# Changing a nanobody against a cyanobacterial single-stranded DNA-binding protein

This site posed a problem of mixed chemistry. Along one target helix, charged R59 and E62 and polar Q66 were interspersed with nonpolar V63 and aromatic Y67, with F102 and F104 on a nearby strand. A binder had to cover the greasy surfaces without leaving the polar groups between them short of partners.

The target was a single-stranded DNA-binding protein from the Cyanobacteriota/Melainabacteria group: MSSNNQIVLIGRIGNEVNETLRYVNGTAVSEVSLAVNRPGRNRDGERITDWVRCEFWDRQAEVLSQYAQKGGLISVAGALRIDSWEKDGQRRQKVFVRAHHFEFLGARQRHEEAAPAEAAA

The starting binder was a 118-residue nanobody: QVQLQESGGGLVQAGGSLRLSCAASAALSSFDVWGWYRQAPGKERAAAAAANKNGKETAADSVKGRFTISRDNAKNTVYLQMNSLKPEDTAVYYCAAFRVRGRFREYWGQGTQVTVSS

A model of the two together, with the target as the first chain:
């Protein structure tokens, strides 16, 4: 039985995902820095954006490295993970979503535009 | 239903070459990414190579320079050319294809055995 550790986000990709692609024991890993806007604005009238680190593994990492575009709209589902370690006597933490699902919400417009037509109007 | 069928596996001596084929029951243009994955006995499935329709290719560090993914759109077939084979390349090789527009969908073949003897 799984725990109640579920995160679902919609946001825009803020990084070059292909540049994050790496392999751990032969398994692909990639990272999406997801811009998630809060509803409303702060006291200065500015939009508030939460930057959420999302980590993808295996075939999803490979696919995102190939297909994801900076600025693209994406839905991400996964679990919150907090890795902790020590460096130079200081505790460090990495907070991220360990993703198990994604769906591109706007990327199909870029890939579904008509192929160059020979006699295109 | 989309079907993927691998072929071309077999026994080959170290240093040799082998080409795997993956026939798809749908036009290759209907997929966004194609990949080859492998699973050695007692190990987790690992990436080998992947490509997209714009010709971008990736390969796992362990096979870079030795494995090349390609395709023939007219035959609806994806290939994995494997050169300079090593005993550690022994595995079941799986073809995969992915559609990423809309809901993420993945399609897998049944696998083909590759055995590299020294």
């Amino acid at each position: 039985m799984s725990s109640n550790n579920q995160i679902v986000l919609i946001g825009r990709i803020g990084n070059e995902v292909n540049e994050t692609l790496r392999y751990v024991n032969g398994t692909a890993v990639s990272e999406v820095s997801l811009a998630v806007n809060r509803p409303g604005r702060n006291r200065d009238g500015e939009r508030i954006t939460d930057w959420v680190r999302c980590e993808f593994w295996d075939r999803q990492a490979e696919v995102l490295s190939q297909y994801a575009q900076k600025g693209g709209l994406i839905s991400v589902a996964g679990a919150l993970r907090i890795d902790s370690w020590e460096k130079d006597g200081q505790r460090r933490q990495k907070v991220f979503v360990r993703a198990h699902h994604f769906e591109f919400l706007g990327a199909r417009q870029r890939h579904e535009e008509a192929a160059p037509a020979e006699a295109a109007a | 239903q989309v079907q993927l069928q691998e072929s071309g596996g077999g026994l080959v001596q170290a240093g040799g070459s082998l080409r795997l084929s993956c026939a798809a029951s749908a036009a290759l243009s209907s997929f966004d990414v194609w990949g080859w994955y492998r699973q050695a006995p007692g190990k987790e499935r690992a990436a080998a190579a992947a490509a997209n329709k714009n010709g971008k290719e990736t390969a796992a560090d362990s096979v870079k320079g030795r494995f090349t993914i390609s395709r023939d759109n007219a035959k609806n077939t994806v290939y994995l050319q494997m050169n300079s084979l090593k005993p550690e390349d022994t595995a079941v090789y799986y073809c995969a294809a992915f559609r990423v527009r809309g809901r993420f969908r993945e399609y897998w073949g049944q696998g083909t055995q590759v055995t590299v003897s020294s």

All structures and binding outcomes here were computed, and none was measured. Numbering runs sequentially along each chain, with no antibody scheme. Every change was in the binder, and each mutant was compared with the parent sequence, meaning the best design up to that point.

## N to H at position 52, A to L at position 59

The verdict on these CDR2 changes was greatly reduced predicted binding. The binder's N52 had hydrogen-bonded to both the side chain and the backbone of target Q66, an arrangement a bulkier ring might not reproduce. Binder A59 had only grazed target Y23. The mutant gave no reliable complex, and either change could have been responsible.

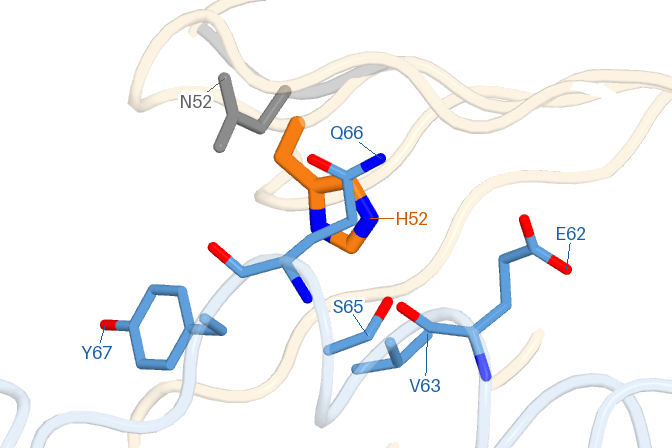
N to H at position 52, laid onto the earlier pose near target E62, Q66 and Y67, with the old side chain gray, the new one orange and target residues blue. Throughout, dashed lines are the polar contacts of just the one model drawn; the text counts only contacts that most of the models share.

## V to G at position 33, T to Y at position 58

For this pair, the computed call was far worse. Binder V33 in CDR1 had rested against target V63 and Q66, while T58 in CDR2 had touched target L21 and hydrogen-bonded to E62 and Q66. Glycine removed a nonpolar side chain, and tyrosine put a long ring in place of a compact hydroxyl-bearing one. No dependable pose emerged to distinguish their effects.

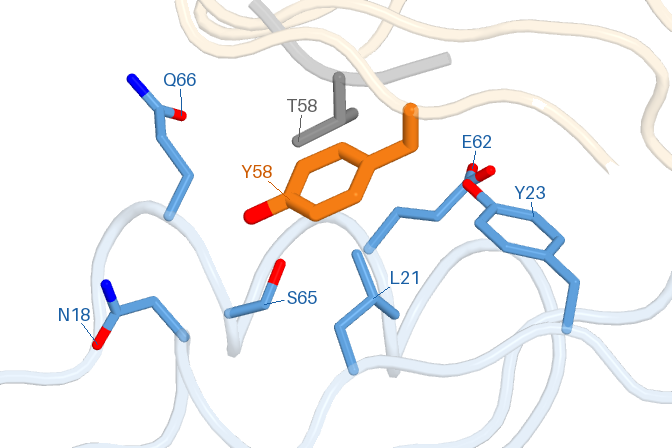
T to Y at position 58, with target L21, E62 and Q66.

## N to E at position 54, K to R at position 56

The prediction was that these CDR2 changes strengthened binding. Binder K56 had lain against target N18 and Q66. Arginine kept the N18 contact and hydrogen-bonded to the backbone of target S65, a natural role for its guanidinium. Position 54 had no consistent contact either way, but binder G102 gained a backbone hydrogen bond with target F104. Both changes were carried forward.

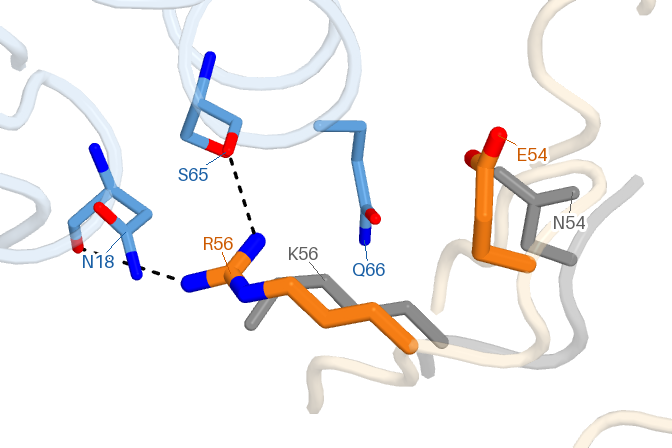
K to R at position 56 and N to E at position 54, with target N18, S65 and Q66.

## D to R at position 32, F to Y at position 98, F to M at position 104, E to D at position 106

This mutant was modelled as a much weaker binder than the parent sequence. Binder D32 in CDR1 had lain against target Y67. In CDR3, binder F98 and F104 had covered target V63, and E106 had formed a salt bridge with target R59. With a charge reversed, both rings altered and an acid shortened, the complex could not be placed reliably, nor the loss assigned.

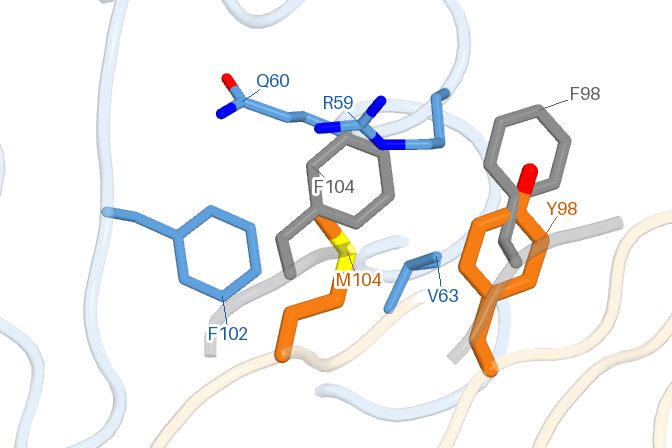
F to M at position 104 and F to Y at position 98, with target R59, V63 and F102.

## D to E at position 32, V to T at position 100

Carrying E32 and T100, the binder was expected to bind far worse than the parent sequence, and its pose was uncertain. Binder V100 in CDR3 had nestled among target V63, Y67, F102 and F104. Threonine is similar in shape, but its hydroxyl may have been costly to bury there. The longer acid beside target Y67 could also have contributed.

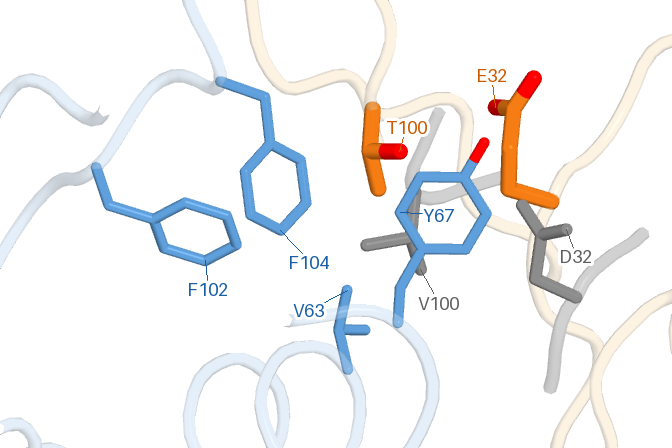
V to T at position 100 and D to E at position 32, with target V63, Y67, F102 and F104.

## R to K at position 56, E to Q at position 57, R to L at position 101, F to L at position 104

This mutant was predicted to bind about as strongly as the parent sequence. Binder K56 gave up the hydrogen bond to target S65 and touched Q66 again, while positions 57 and 101 stayed peripheral. Binder L104 lost target Q60 but still covered V63 and F102, suggesting that an aliphatic side chain could serve there. The changes were not kept.

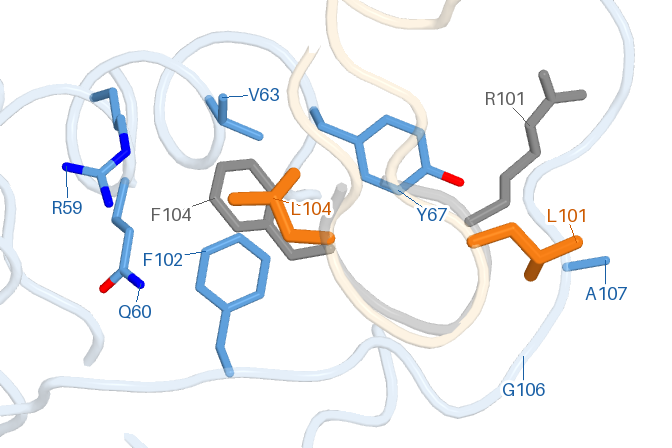
F to L at position 104 and R to L at position 101, with target V63, Y67, F102 and G106.

## R to A at position 103, E to D at position 106

The computed verdict on these CDR3 changes was sharply reduced binding. Binder R103 had lain against the oppositely charged target E103, which alanine hardly reached. Binder D106 preserved the salt bridge with target R59. Losing the arginine was therefore a plausible cause, although the shorter acid could not be cleared.

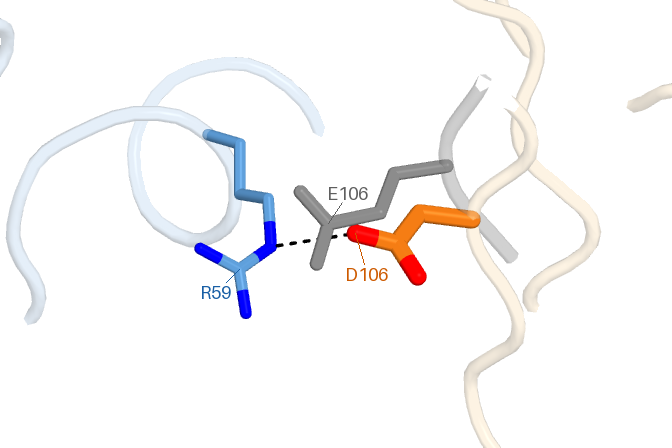
E to D at position 106, with target R59.

## D to V at position 32, R to Q at position 103

The predicted call here was far worse. Binder V32 still touched target Y67 and binder Q103 still touched target E103, while binder V100 lost target V63. The contacts explained little of so large a drop. Both changes removed a charge, so electrostatics may have mattered.

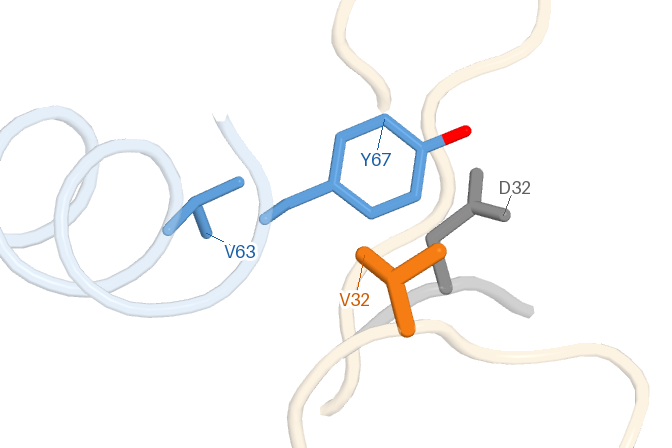
D to V at position 32, with target V63 and Y67.

## A to S at position 51, K to R at position 53

The modelling suggested that this CDR2 pair strengthened binding. Binder position 51 only brushed target Q66 before and after, and position 53 had no lasting contact as either residue. The contacts did not explain the gain, and both changes entered the parent sequence.

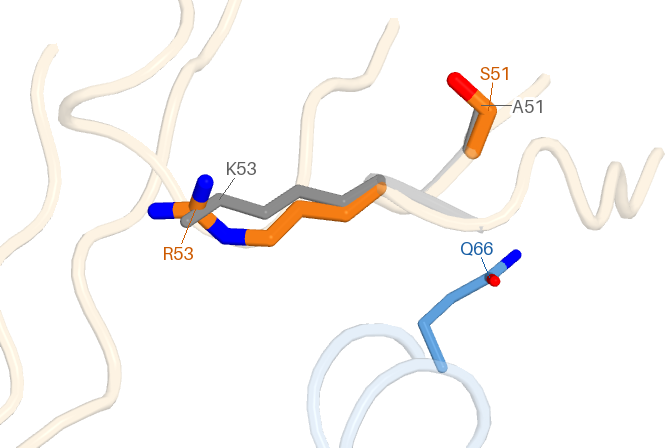
A to S at position 51 and K to R at position 53, with target Q66.

## F to Y at position 98, R to Q at position 101

This mutant was computed to be about as effective a binder as the parent sequence. Binder Y98 kept the ring against target R59 and V63. Where R101 had been marginal, the Q101 amide hydrogen-bonded to target Y67 and the G106 backbone. Binder Y37 left target R59 and bonded to E62, which lost its bond to binder T58. Gains and losses may have cancelled, and neither change was retained.

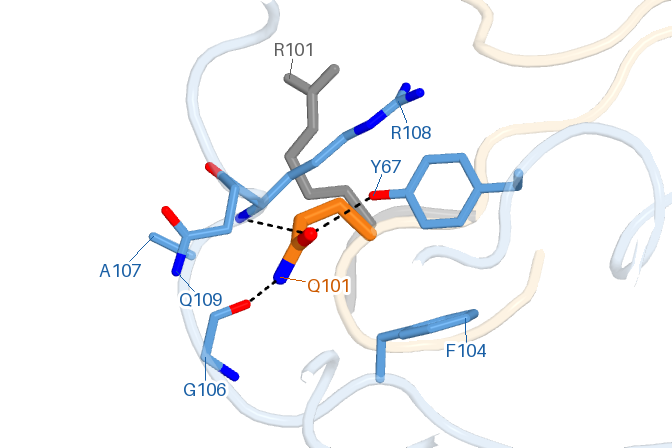
R to Q at position 101, with target Y67, G106 and R108.

## A to I at position 50, V to D at position 100

With I50 and D100, the binder was predicted to bind much worse, and no trustworthy pose was found. Binder A50 in CDR2 had sat close to target E62 and Q66, where isoleucine may have been too large. Aspartate brought a charge to the nonpolar cluster of target V63, Y67, F102 and F104. Either could have disrupted the interface.

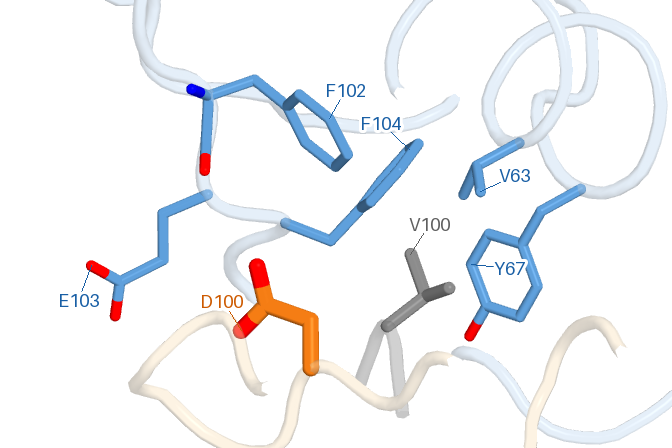
V to D at position 100, laid onto the earlier pose, with target V63, Y67, F102 and F104.

## R to Q at position 101, F to L at position 104

Predicted binding for this mutant was about as strong as for the parent sequence. Binder Q101 again bonded to target Y67 and the G106 backbone, and also touched R108. The smaller L104 kept target F102 but lost V63, as did binder V33. Added polar contacts may have offset the thinner packing, and the pair was set aside.

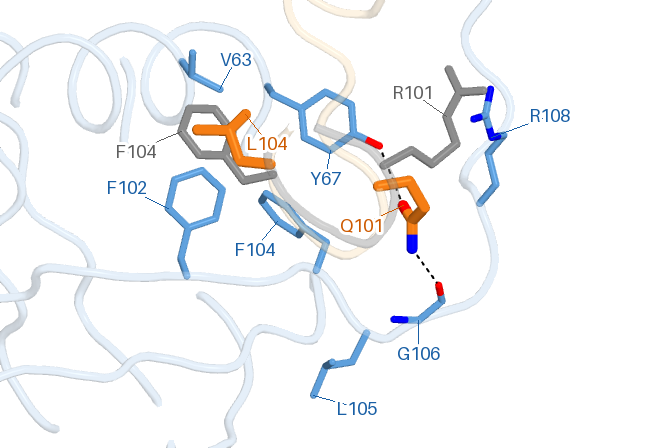
F to L at position 104 and R to Q at position 101, with target V63, Y67, F102 and G106.

## S to G at position 51, F to Y at position 98

The verdict on G51 with Y98 was essentially unchanged predicted binding. Binder position 51 still only skimmed target Q66, and Y98 preserved the contacts with target R59 and V63. Binder Y37 again traded target R59 for a hydrogen bond to E62, hinting that tyrosine at 98 influenced this framework residue. The parent sequence stood.

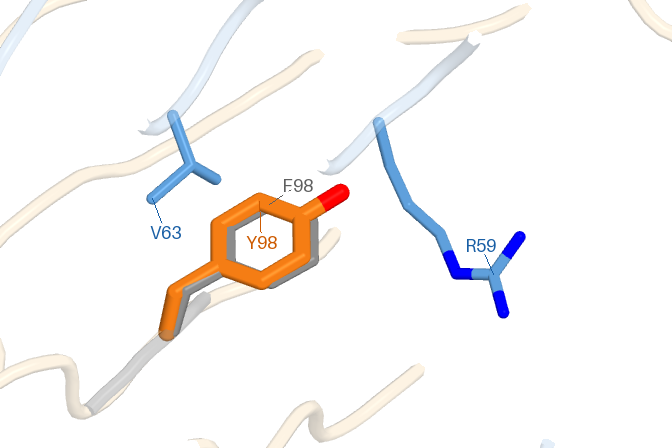
F to Y at position 98, with the old binder laid onto the new pose beside target R59 and V63.

## V to M at position 33, E to H at position 57

The modelled call on this pair was far worse, with no reliable pose. Binder E57 had scarcely met target Q66, whereas V33 had fitted against target V63 and Q66. Since the glycine-bearing mutant had also fared badly, position 33 may have needed something close to valine's size.

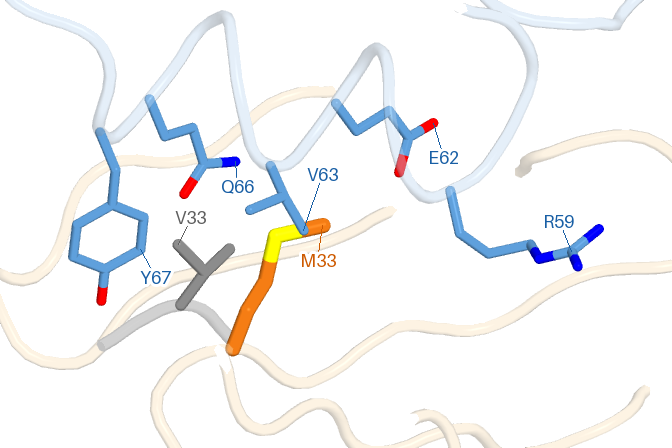
V to M at position 33, with target V63, Q66 and Y67.

## V to H at position 33, A to Y at position 59

These changes were expected to weaken binding greatly, and the complex was again uncertain. Histidine brought a polar ring to the binder position facing target V63 and Q66, while tyrosine added bulk where A59 had just reached target Y23. Both positions had featured in earlier large losses, so neither could be singled out.

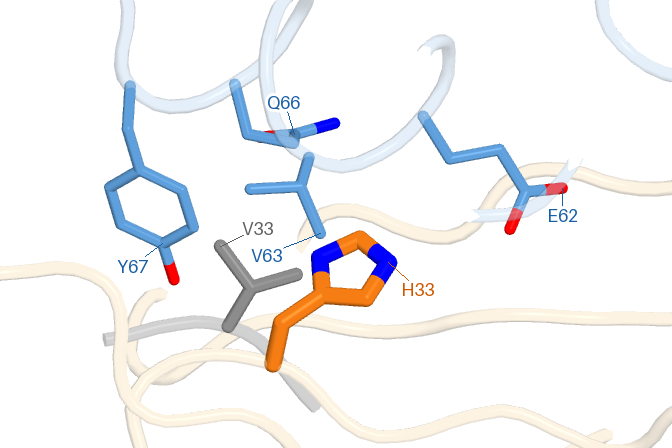
V to H at position 33, with target E62, V63 and Q66.

## N to Y at position 52, R to K at position 101

This mutant was a far weaker predicted binder than the parent sequence. Binder Y52 leaned on target Q66 and Y67 but lacked asparagine's hydrogen bonds to Q66, and K101 made no steady contact. The pose shifted, separating binder V33 from target V63 and Q66, and new hydrogen bonds elsewhere did not appear to compensate. As with histidine, a ring seemed a poor substitute for the small amide at 52.

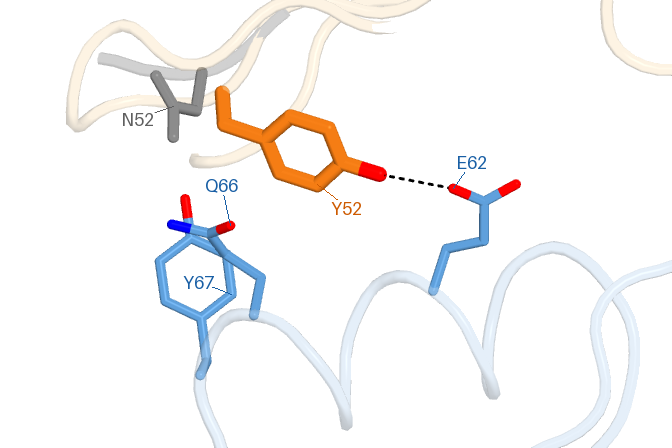
N to Y at position 52, with the old binder laid onto the new pose beside target E62, Q66 and Y67.

## E to L at position 57, F to Y at position 98, R to Q at position 101, F to L at position 104

Carrying these changes, the binder was predicted to bind better than the parent sequence. Binder Y98 stayed against target R59 and V63, L104 covered target V63 and F102, and Q101 hydrogen-bonded to target Y67 and the R108 backbone. Binder Y37 took over from T58 in bonding to target E62, and N52 and R56 gained backbone bonds to target Q66.

The CDR3 changes had made no clear difference in earlier combinations. Only L57 was new, yet it hardly touched target Q66, so the gain could be credited only to the set. All four were carried forward.

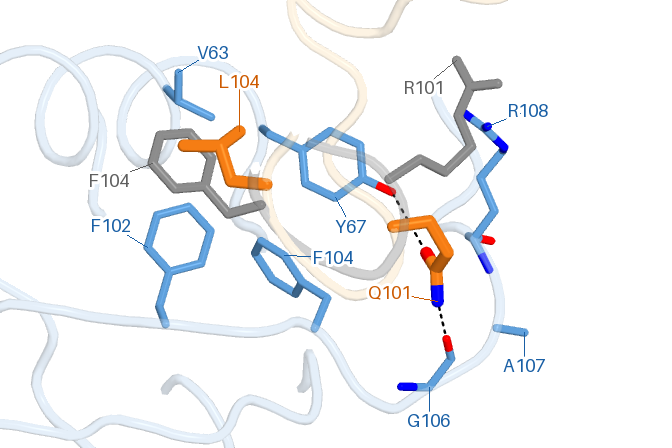
F to L at position 104 and R to Q at position 101, with target V63, Y67, F102 and R108.

## The resulting design

The best design overall combined S51, R53, E54, R56, L57, Y98, Q101 and L104. Its interface was modelled with confidence, and its predicted binding was far better than that of the starting nanobody.

Its sequence was: QVQLQESGGGLVQAGGSLRLSCAASAALSSFDVWGWYRQAPGKERAAAAASNREGRLTAADSVKGRFTISRDNAKNTVYLQMNSLKPEDTAVYYCAAYRVQGRLREYWGQGTQVTVSS

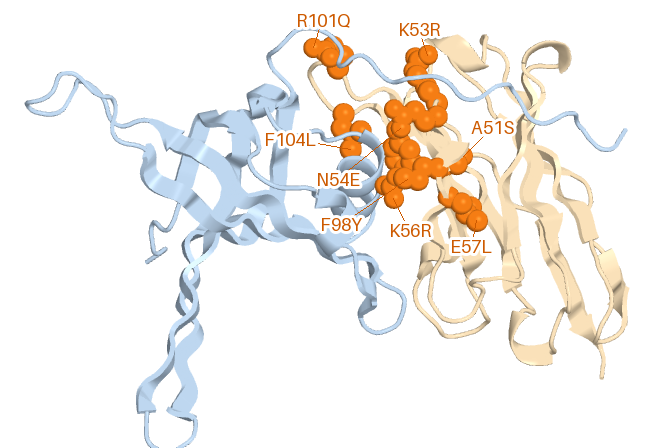
The whole final complex, with the target pale blue, the binder pale orange and side chains that differ from the start as orange spheres.

## What the predictions favored at this site

The predictions favored nonpolar cover for target V63, Y67, F102 and F104: valine at binder positions 33 and 100, phenylalanine or leucine at 104, and phenylalanine or tyrosine at 98. Target Q66 was best served by compact partners, namely binder A50, N52 and T58, with R56 reaching the target S65 backbone. Binder E106 paired with target R59, and Q101 offered hydrogen bonds at the edge. The framework also carried part of the interface, with binder Y37 at target E62, W108 at target R59, and A47 at target Y23 and G26.

Large predicted losses accompanied polarity at binder position 100, added bulk at 50, 52, 58 or 59, a shorter acid at 106, and every replacement of D32, V33 or R103. No change was tested alone, so these warnings remain inferences. Each predicted gain included changes at peripheral CDR2 positions, which favored varying the rim while preserving the close-fitting center.